A tyrosine on a surface loop is the landmark of this site on the target, a DUF6985 domain-containing protein from Gammaproteobacteria. Beside it lie strands bearing leucines and a methionine, with charged residues around the rim. The binder is a 75-residue minibinder that meets this surface mainly through its second helix.

Target sequence: MTKSANTTTLDDPIFGKMAYKHSWYRRQSIYWWNTTGVDVQITAHAYNGEGISDQQRTAFSEYKERIEDIIKTSIPSISVYLKNTYDKFFSEEEVFNALTPRNILFMENGDWGILFDADIDIEHGIALYKEKGTFKVGPQDDFL

Starting binder: MRADIADFLEDFRKAREELREDPRSREVRRDYRDILREGRLLLRAARARAGSPDDEELVEALADEFEEDYDAPLQ

Structure prediction before any mutation:
């Protein structure tokens, strides 16, 4: 089957201008620790070019407003996860140095999270994610 | 559904070949992991939306090719 595709874009009032490839996406530079910005992908999951949901828009607004606070309050949970899973204590600085944000993913139902590459577990990575109103830390597969 | 799955499998097979050719590259391994995440999201969405025997066959074909590599260790 020959694909007859043109680049599809959407100008969402909350997410901004998005392109579609398997989901709606765009790039964004975010501040990470005391370094220069890190380039991440913003992803609003949608099947077959379906539109972005109101729950996704609400979640993105929370991300924009609260992400610095959410990360800061989640550091203890990340440290506990790392200690429990790898038997290694990570200070706040060590958590930030060991994790690199790659994708901020917004599910159709409004769940959302940050997917990190993790130096200590390249195969599974780590996610900090909000699922049904509760923030959790785990391997990315728990959220995906 | 058919076009989305075909497009993904094309991208997936290219990424898999690049990994085989340069398995120690951090960039290639990262790109491969990115496409695994994308495939998992696609598989979940396609399963939820499959409504005909033809749809189910496409989903199973995606699952068979994708999940075998998803569970395999990087070599």
């Amino acid at each position: 089957m020959t694909k007859s595709a043109n680049t599809t874009t959407l100008d969402d009032p909350i997410f901004g201008k998005m392109a579609y490839k398997h989901s709606w996406y765009r790039r964004q530079s975010i501040y990470w620790w005391n370094t220069t910005g890190v380039d991440v992908q913003i992803t609003a999951h949608a099947y077959n070019g379906e539109g972005i949901s109101d729950q996704q828009r609400t979640a993105f607004s929370e991300y924009k407003e609260r992400i610095e606070d959410i990360i800061k309050t989640s550091i203890p949970s990340i440290s506990v996860y790392l200690k429990n899973t790898y038997d290694k204590f990570f200070s706040e600085e060590e958590v930030f140095n060991a994790l690199t944000p790659r994708n901020i993913l917004f599910m159709e139902n409004g769940d959302w999270g940050i997917l990190f590459d993790a130096d200590i577990d390249i195969e599974h990575g780590i996610a900090l994610y909000k699922e049904k109103g509760t923030f959790k830390v785990g391997p990315q597969d728990d959220f995906l | 559904m058919r076009a989305d799955i075909a497009d993904f499998l094309e991208d997936f097979r290219k990424a898999r070949e690049e990994l085989r050719e340069d398995p120690r590259s951090r960039e290639v391994r990262r790109d491969y992991r990115d496409i695994l995440r994308e495939g998992r999201l696609l598989l979940r969405a396609a399963r939820a939306r499959a409504g005909s025997p033809d749809d189910e066959e496409l989903v199973e074909a995606l699952a068979d090719e994708f999940e075998e590599d998803y569970d395999a260790p990087l070599q």

All structures and outcomes here are computed, and none is measured in an assay. Each mutant is made from the running best and compared with it, and its substitutions are kept only if it is predicted to bind better.

We begin with A72->P, in a binder loop where the alanine has no steady contact with the target. Modelled in the complex, the mutant seems no different as a binder. Proline makes no steady contact either, so any stiffening of the loop probably matters little.

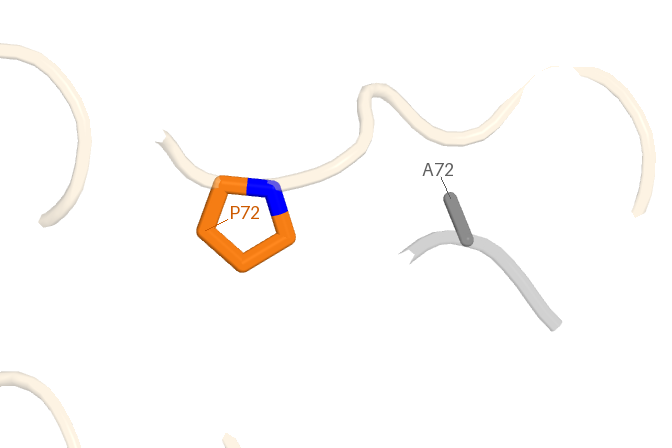
A72->P, with the old binder laid onto the new pose, the old side chain gray and the new one orange; target residues, blue in these close-ups, are too distant to appear. In every panel, a dashed line is a polar contact in that particular model; the text follows the consensus of the predictions, so the two can differ.

A45->H replaces a helix 2 alanine that rests against target Y47. The predicted binding is on par with the running best. The new histidine leans on the target's own H45, while binder L42 loses Y47 and binder D34 gains a salt bridge to target R102. These shifts may cancel out.

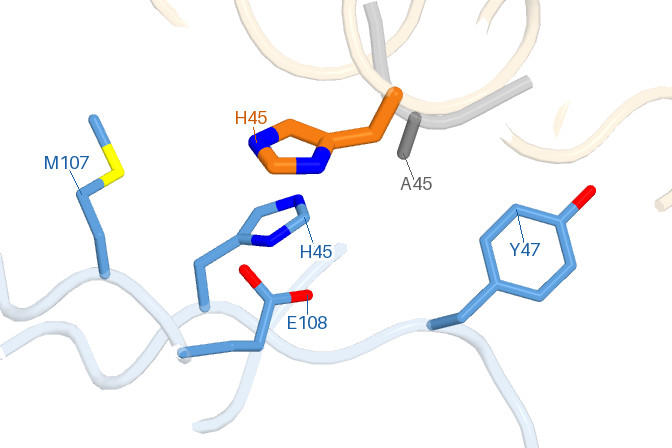
A45->H, with target H45, Y47, M107 and E108.

R40->E and L41->K change neighbors on helix 2. R40 forms a salt bridge with target D141 and touches L144, and L41 nestles against target H45, L105 and M107. In this binder, the pair reduces predicted binding. The mutant cannot be placed with confidence. An acid facing D141 and a charge in a greasy patch are both plausible causes.

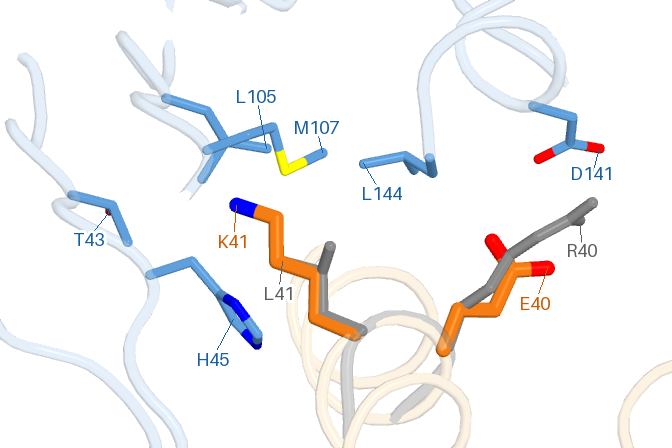
R40->E and L41->K laid onto the earlier pose, with target T43, H45, L105, M107, D141 and L144.

R37->K alters a helix 2 arginine that lies across target L115 and L144 and hydrogen-bonds to Q140. Following this substitution, the modelled complex shows essentially unchanged binding. Lysine keeps Q140 and L144, apparently serving as another long, positive side chain. Elsewhere, binder R40 loses its salt bridge and binder R30 gains one with target D117.

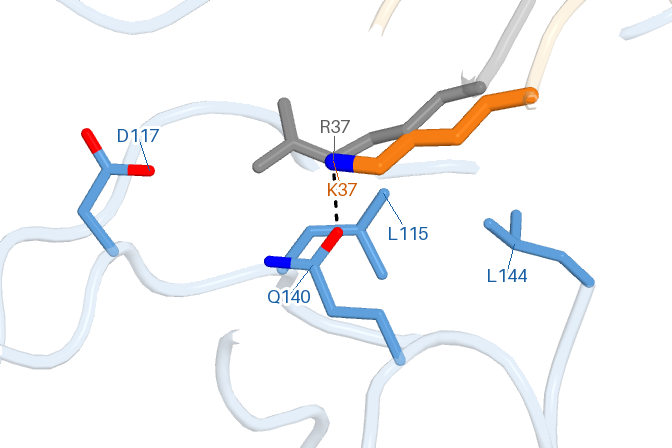
R37->K, with target L115, D117, Q140 and L144.

R37->I gives the same arginine's place to a branched hydrocarbon. It leaves the predicted hold on the target tighter, and this mutant becomes the running best. Isoleucine gives up the Q140 hydrogen bond and sits against target N103 and L115. A compact nonpolar group probably suits this leucine-rich surface better than a charge that must shed water.

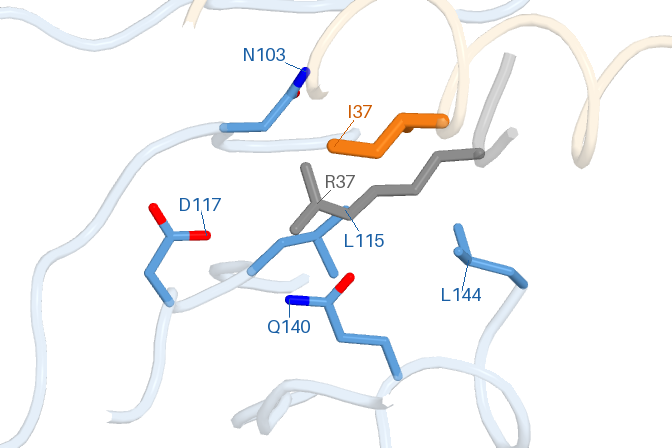
R37->I, with target N103, L115, D117, Q140 and L144.

M1->F is paired with R44->V. The binder's M1 only grazes target Y47, while R44, on helix 2, now hydrogen-bonds to the backbone of target F143. The modelled mutant appears to be a far weaker binder. No reliable pose emerges. Valine cannot make that hydrogen bond and is a poor helix former, but the phenylalanine could also be responsible.

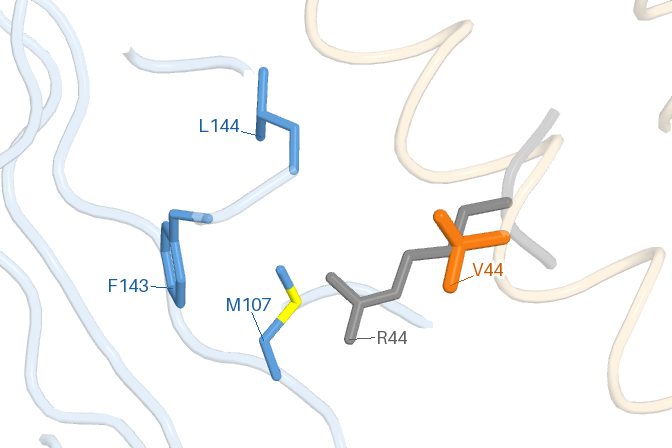
R44->V, with target M107, F143 and L144.

E38->Q and L41->E both fall on helix 2, where E38 touches target H22 and L41 covers target H45, L105 and M107. Binding is predicted to be looser than for the running best. The pose is again uncertain. Burying a charge at position 41 seems the likelier culprit, although neither substitution is tested alone.

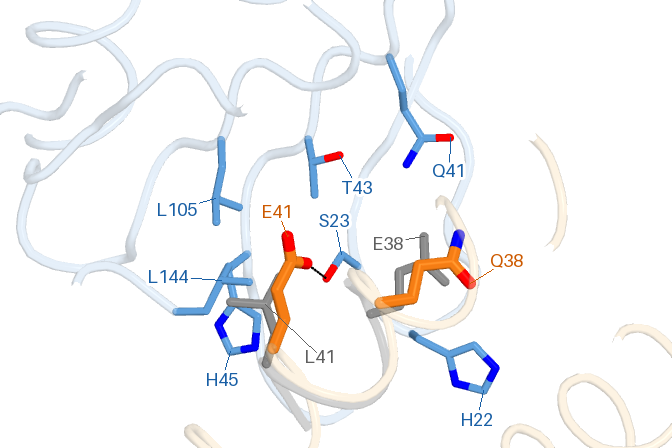
L41->E and E38->Q, with target H22, S23, Q41, T43, H45, L105 and L144.

E38->L changes only the glutamate beside target H22. Here the substitution boosts predicted binding, and it is carried forward. Leucine keeps the contact and may offer the histidine ring a better nonpolar surface. Binder D71 also no longer sits near the like-charged target D141, so the gain could be indirect.

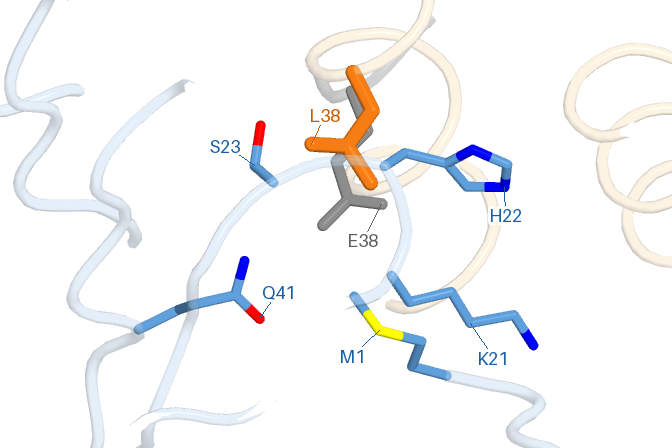
E38->L, with target M1, K21, H22, S23 and Q41.

D34->Q lengthens and neutralizes a helix 2 residue that just brushes target M1 and Q41. Afterward, the complex shows about the same computed binding. Glutamine settles against Q41, a polar contact that seems to add little.

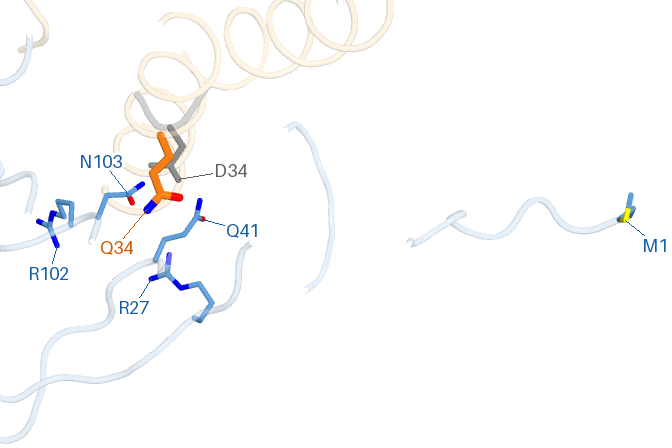
D34->Q, with target M1, R27, Q41, R102 and N103.

D31->E extends a helix 2 acid that barely reaches target M1 and T2. It leaves the modelled hold much as it was. Glutamate finds no steady partner, and there was probably little to lose.

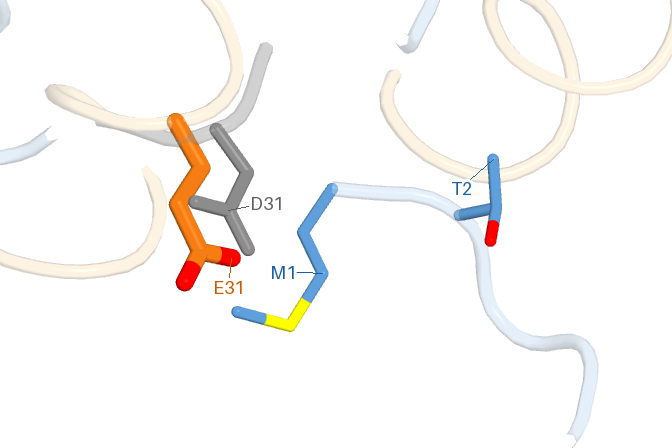
D31->E, with target M1 and T2.

D4->V is then combined with D31->E. D4, on helix 1, touches target N48, and D31 has only its faint contacts with the target's N-terminus. In the model, this mutant is seemingly a stronger binder, and both substitutions are kept. Valine contacts target Y47 as well as N48, E31 still has no steady partner, and binder Y70 lets go of target D141. Since D31->E alone was neutral, the likely source of the gain is valine's nonpolar contact with the tyrosine ring.

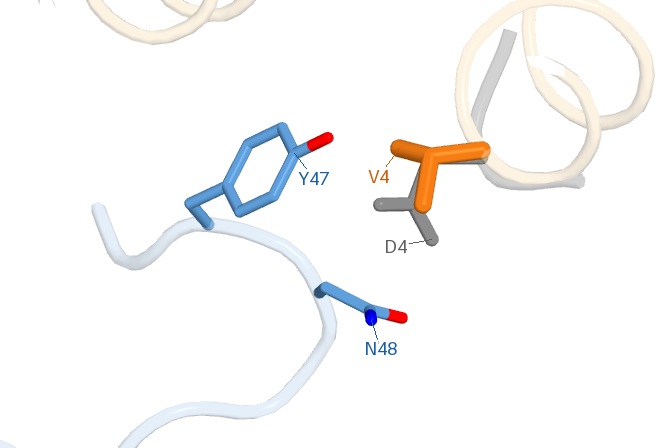
D4->V, with target Y47 and N48.

L38->E returns the original glutamate to the position against target H22. Predicted binding is level with the running best, so leucine stays. Glutamate keeps H22 and adds a hydrogen bond to target S23, and binder Y70 regains target D141. These contacts may compensate, which suggests that leucine's earlier advantage depends on the rest of the binder.

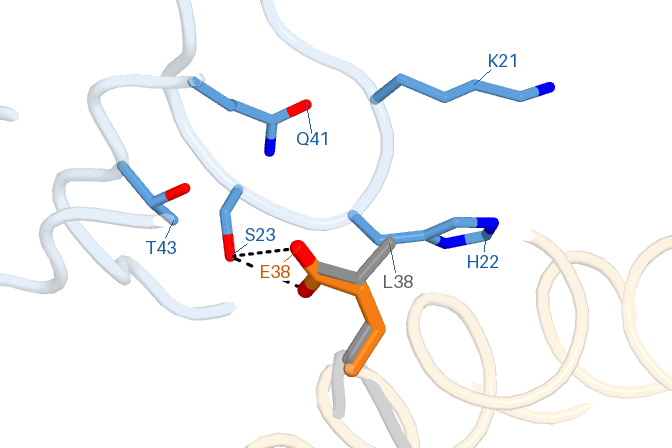
L38->E, with target K21, H22, S23, Q41 and T43.

R44->P removes the arginine that hydrogen-bonds to the backbone of target F143. In this binder, it does not appreciably alter predicted binding. Proline has no steady target contact and usually disturbs a helix, so the contacts do not explain this tolerance. It does caution against blaming the earlier M1->F, R44->V result on the lost hydrogen bond alone.

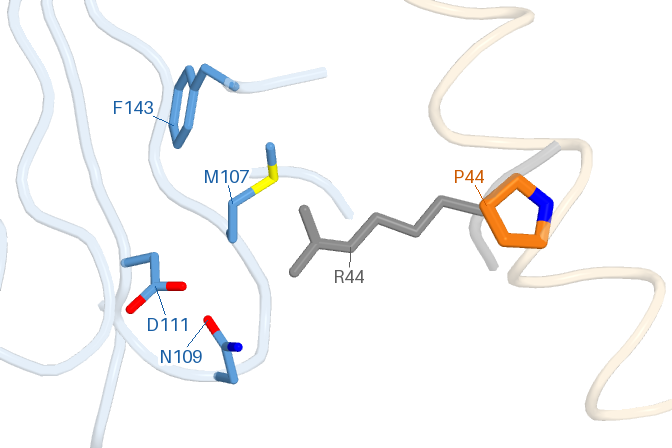
R44->P, with target M107, N109, D111 and F143.

M1->L accompanies I37->R. Binder M1 skims target Y47, and I37 now rests on target L115 and L144. Following these substitutions, the modelled complex shows impaired binding. L1 hardly touches Y47, while R37 keeps L115 and bonds to the Q140 backbone. Among other shifts, binder L38 loses target H22 and binder L41 loses target L105. Given the earlier R37->I result, the returning arginine is the likelier cause.

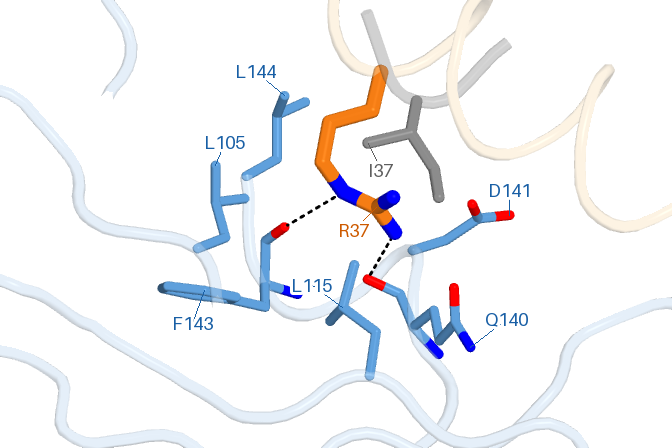
I37->R, with target L105, L115, Q140, D141, F143 and L144.

I35->L changes a helix 2 residue with no steady target contact. It tightens the predicted hold, giving a new running best. Leucine only grazes target H22, but neighboring binder D34 gains a hydrogen bond to target N103. Leucine favors helices more than isoleucine does, so it may help by seating helix 2 better.

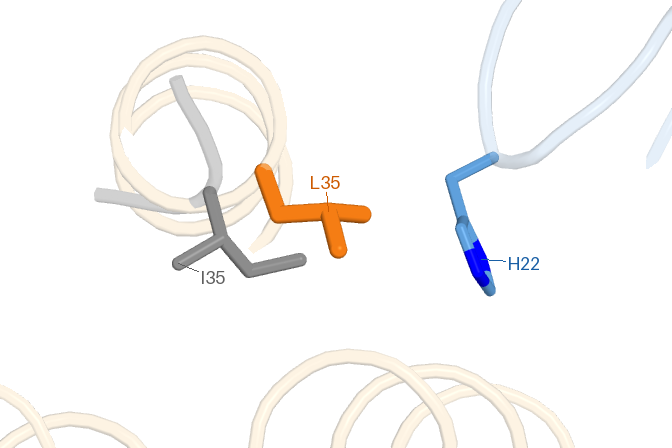
I35->L, with target H22.

I37->Y puts an aromatic ring where isoleucine now fits against target L105, L115 and L144. The modelled mutant looks like a weaker binder. Tyrosine retains only L144. Binder R40 gains a hydrogen bond to the target backbone, but binder D34 and R44 lose their bonds to target N103 and F143. The ring is probably too bulky for this spot.

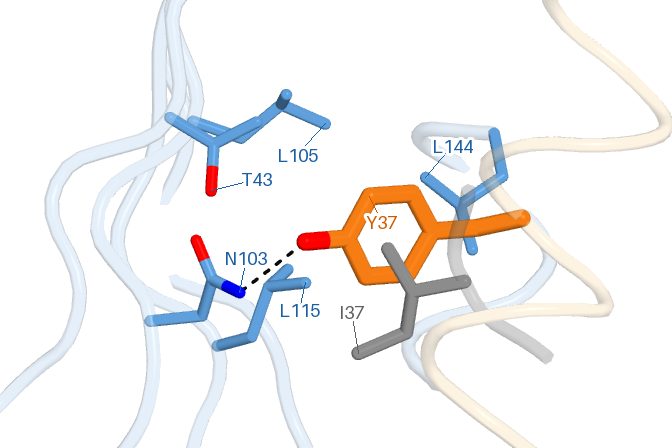
I37->Y, with target T43, N103, L105, L115 and L144.

R30->H and R49->Y act near opposite ends of helix 2. R30 forms a salt bridge with target D39 and bonds to the backbone of D39 and R102, despite the nearby positive charges of R27 and R102. R49 lies on target Y47 and pairs with E50 and E108. The prediction is for looser binding than the running best. H30 still touches and hydrogen-bonds to R102, while Y49 has no steady contact. Lost salt bridges at either end could account for the drop.

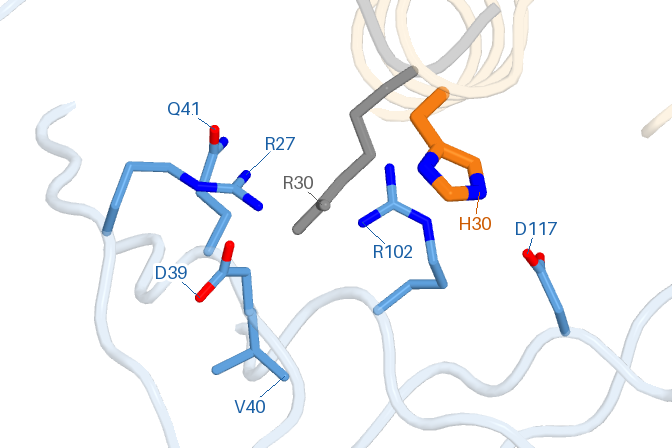
R30->H, with target R27, D39, V40, Q41, R102 and D117.

D34->P comes with R49->L. Binder D34 now pairs with target R27 and hydrogen-bonds to N103, while R49 holds target Y47, E50 and E108. Together, the substitutions sharply reduce predicted binding. There is no trustworthy pose to inspect. Both remove charged partners, and proline may also distort the helix, so the blame cannot be divided.

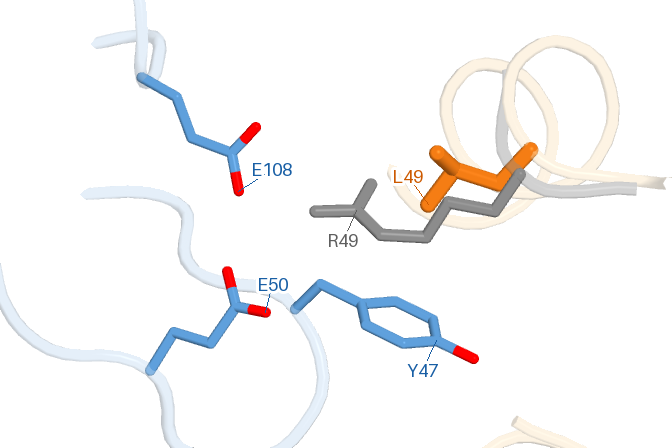
R49->L laid onto the earlier pose, with target Y47, E50 and E108.

The best design overall carries D4->V, D31->E, I35->L, R37->I and E38->L. It is predicted to bind far better than the start, with a confidently modelled interface in which binder E31 now forms a salt bridge with target K21.

Final binder: MRAVIADFLEDFRKAREELREDPRSREVRREYRDLLILGRLLLRAARARAGSPDDEELVEALADEFEEDYDAPLQ

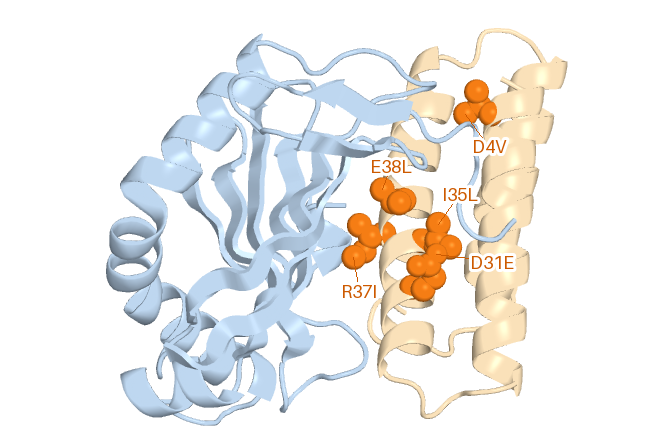
The whole final complex, with the target pale blue, the binder pale orange and the side chains that differ from the start as orange spheres.

The predictions favor a helix with a nonpolar center and charged flanks. At binder position 37, isoleucine against target L105, L115 and L144 does better than arginine or tyrosine, and lysine is no advance on arginine. Binder L41 covers target H45, L105 and M107, and both mutants that put a charge there fare worse, though each carries another substitution. Target Y47 appears to welcome nonpolar company from binder V4, L42 and A45. Near target H22, leucine is favored at binder position 35, while position 38 can take leucine or glutamate.

Around the rim, the favored design matches charges: binder R30 with target D39, D34 with R27, R40 with D141, and R49 with E50 and E108. The support for these pairs is less direct, since the losses come from double substitutions, and both D34->Q and the loss of R40's salt bridge are tolerated in earlier backgrounds. Binder positions 44 and 72 accept even proline. What the predictions chiefly discourage is charge or excess bulk against the target's leucine patch, and stripping the rim of its complementary charges.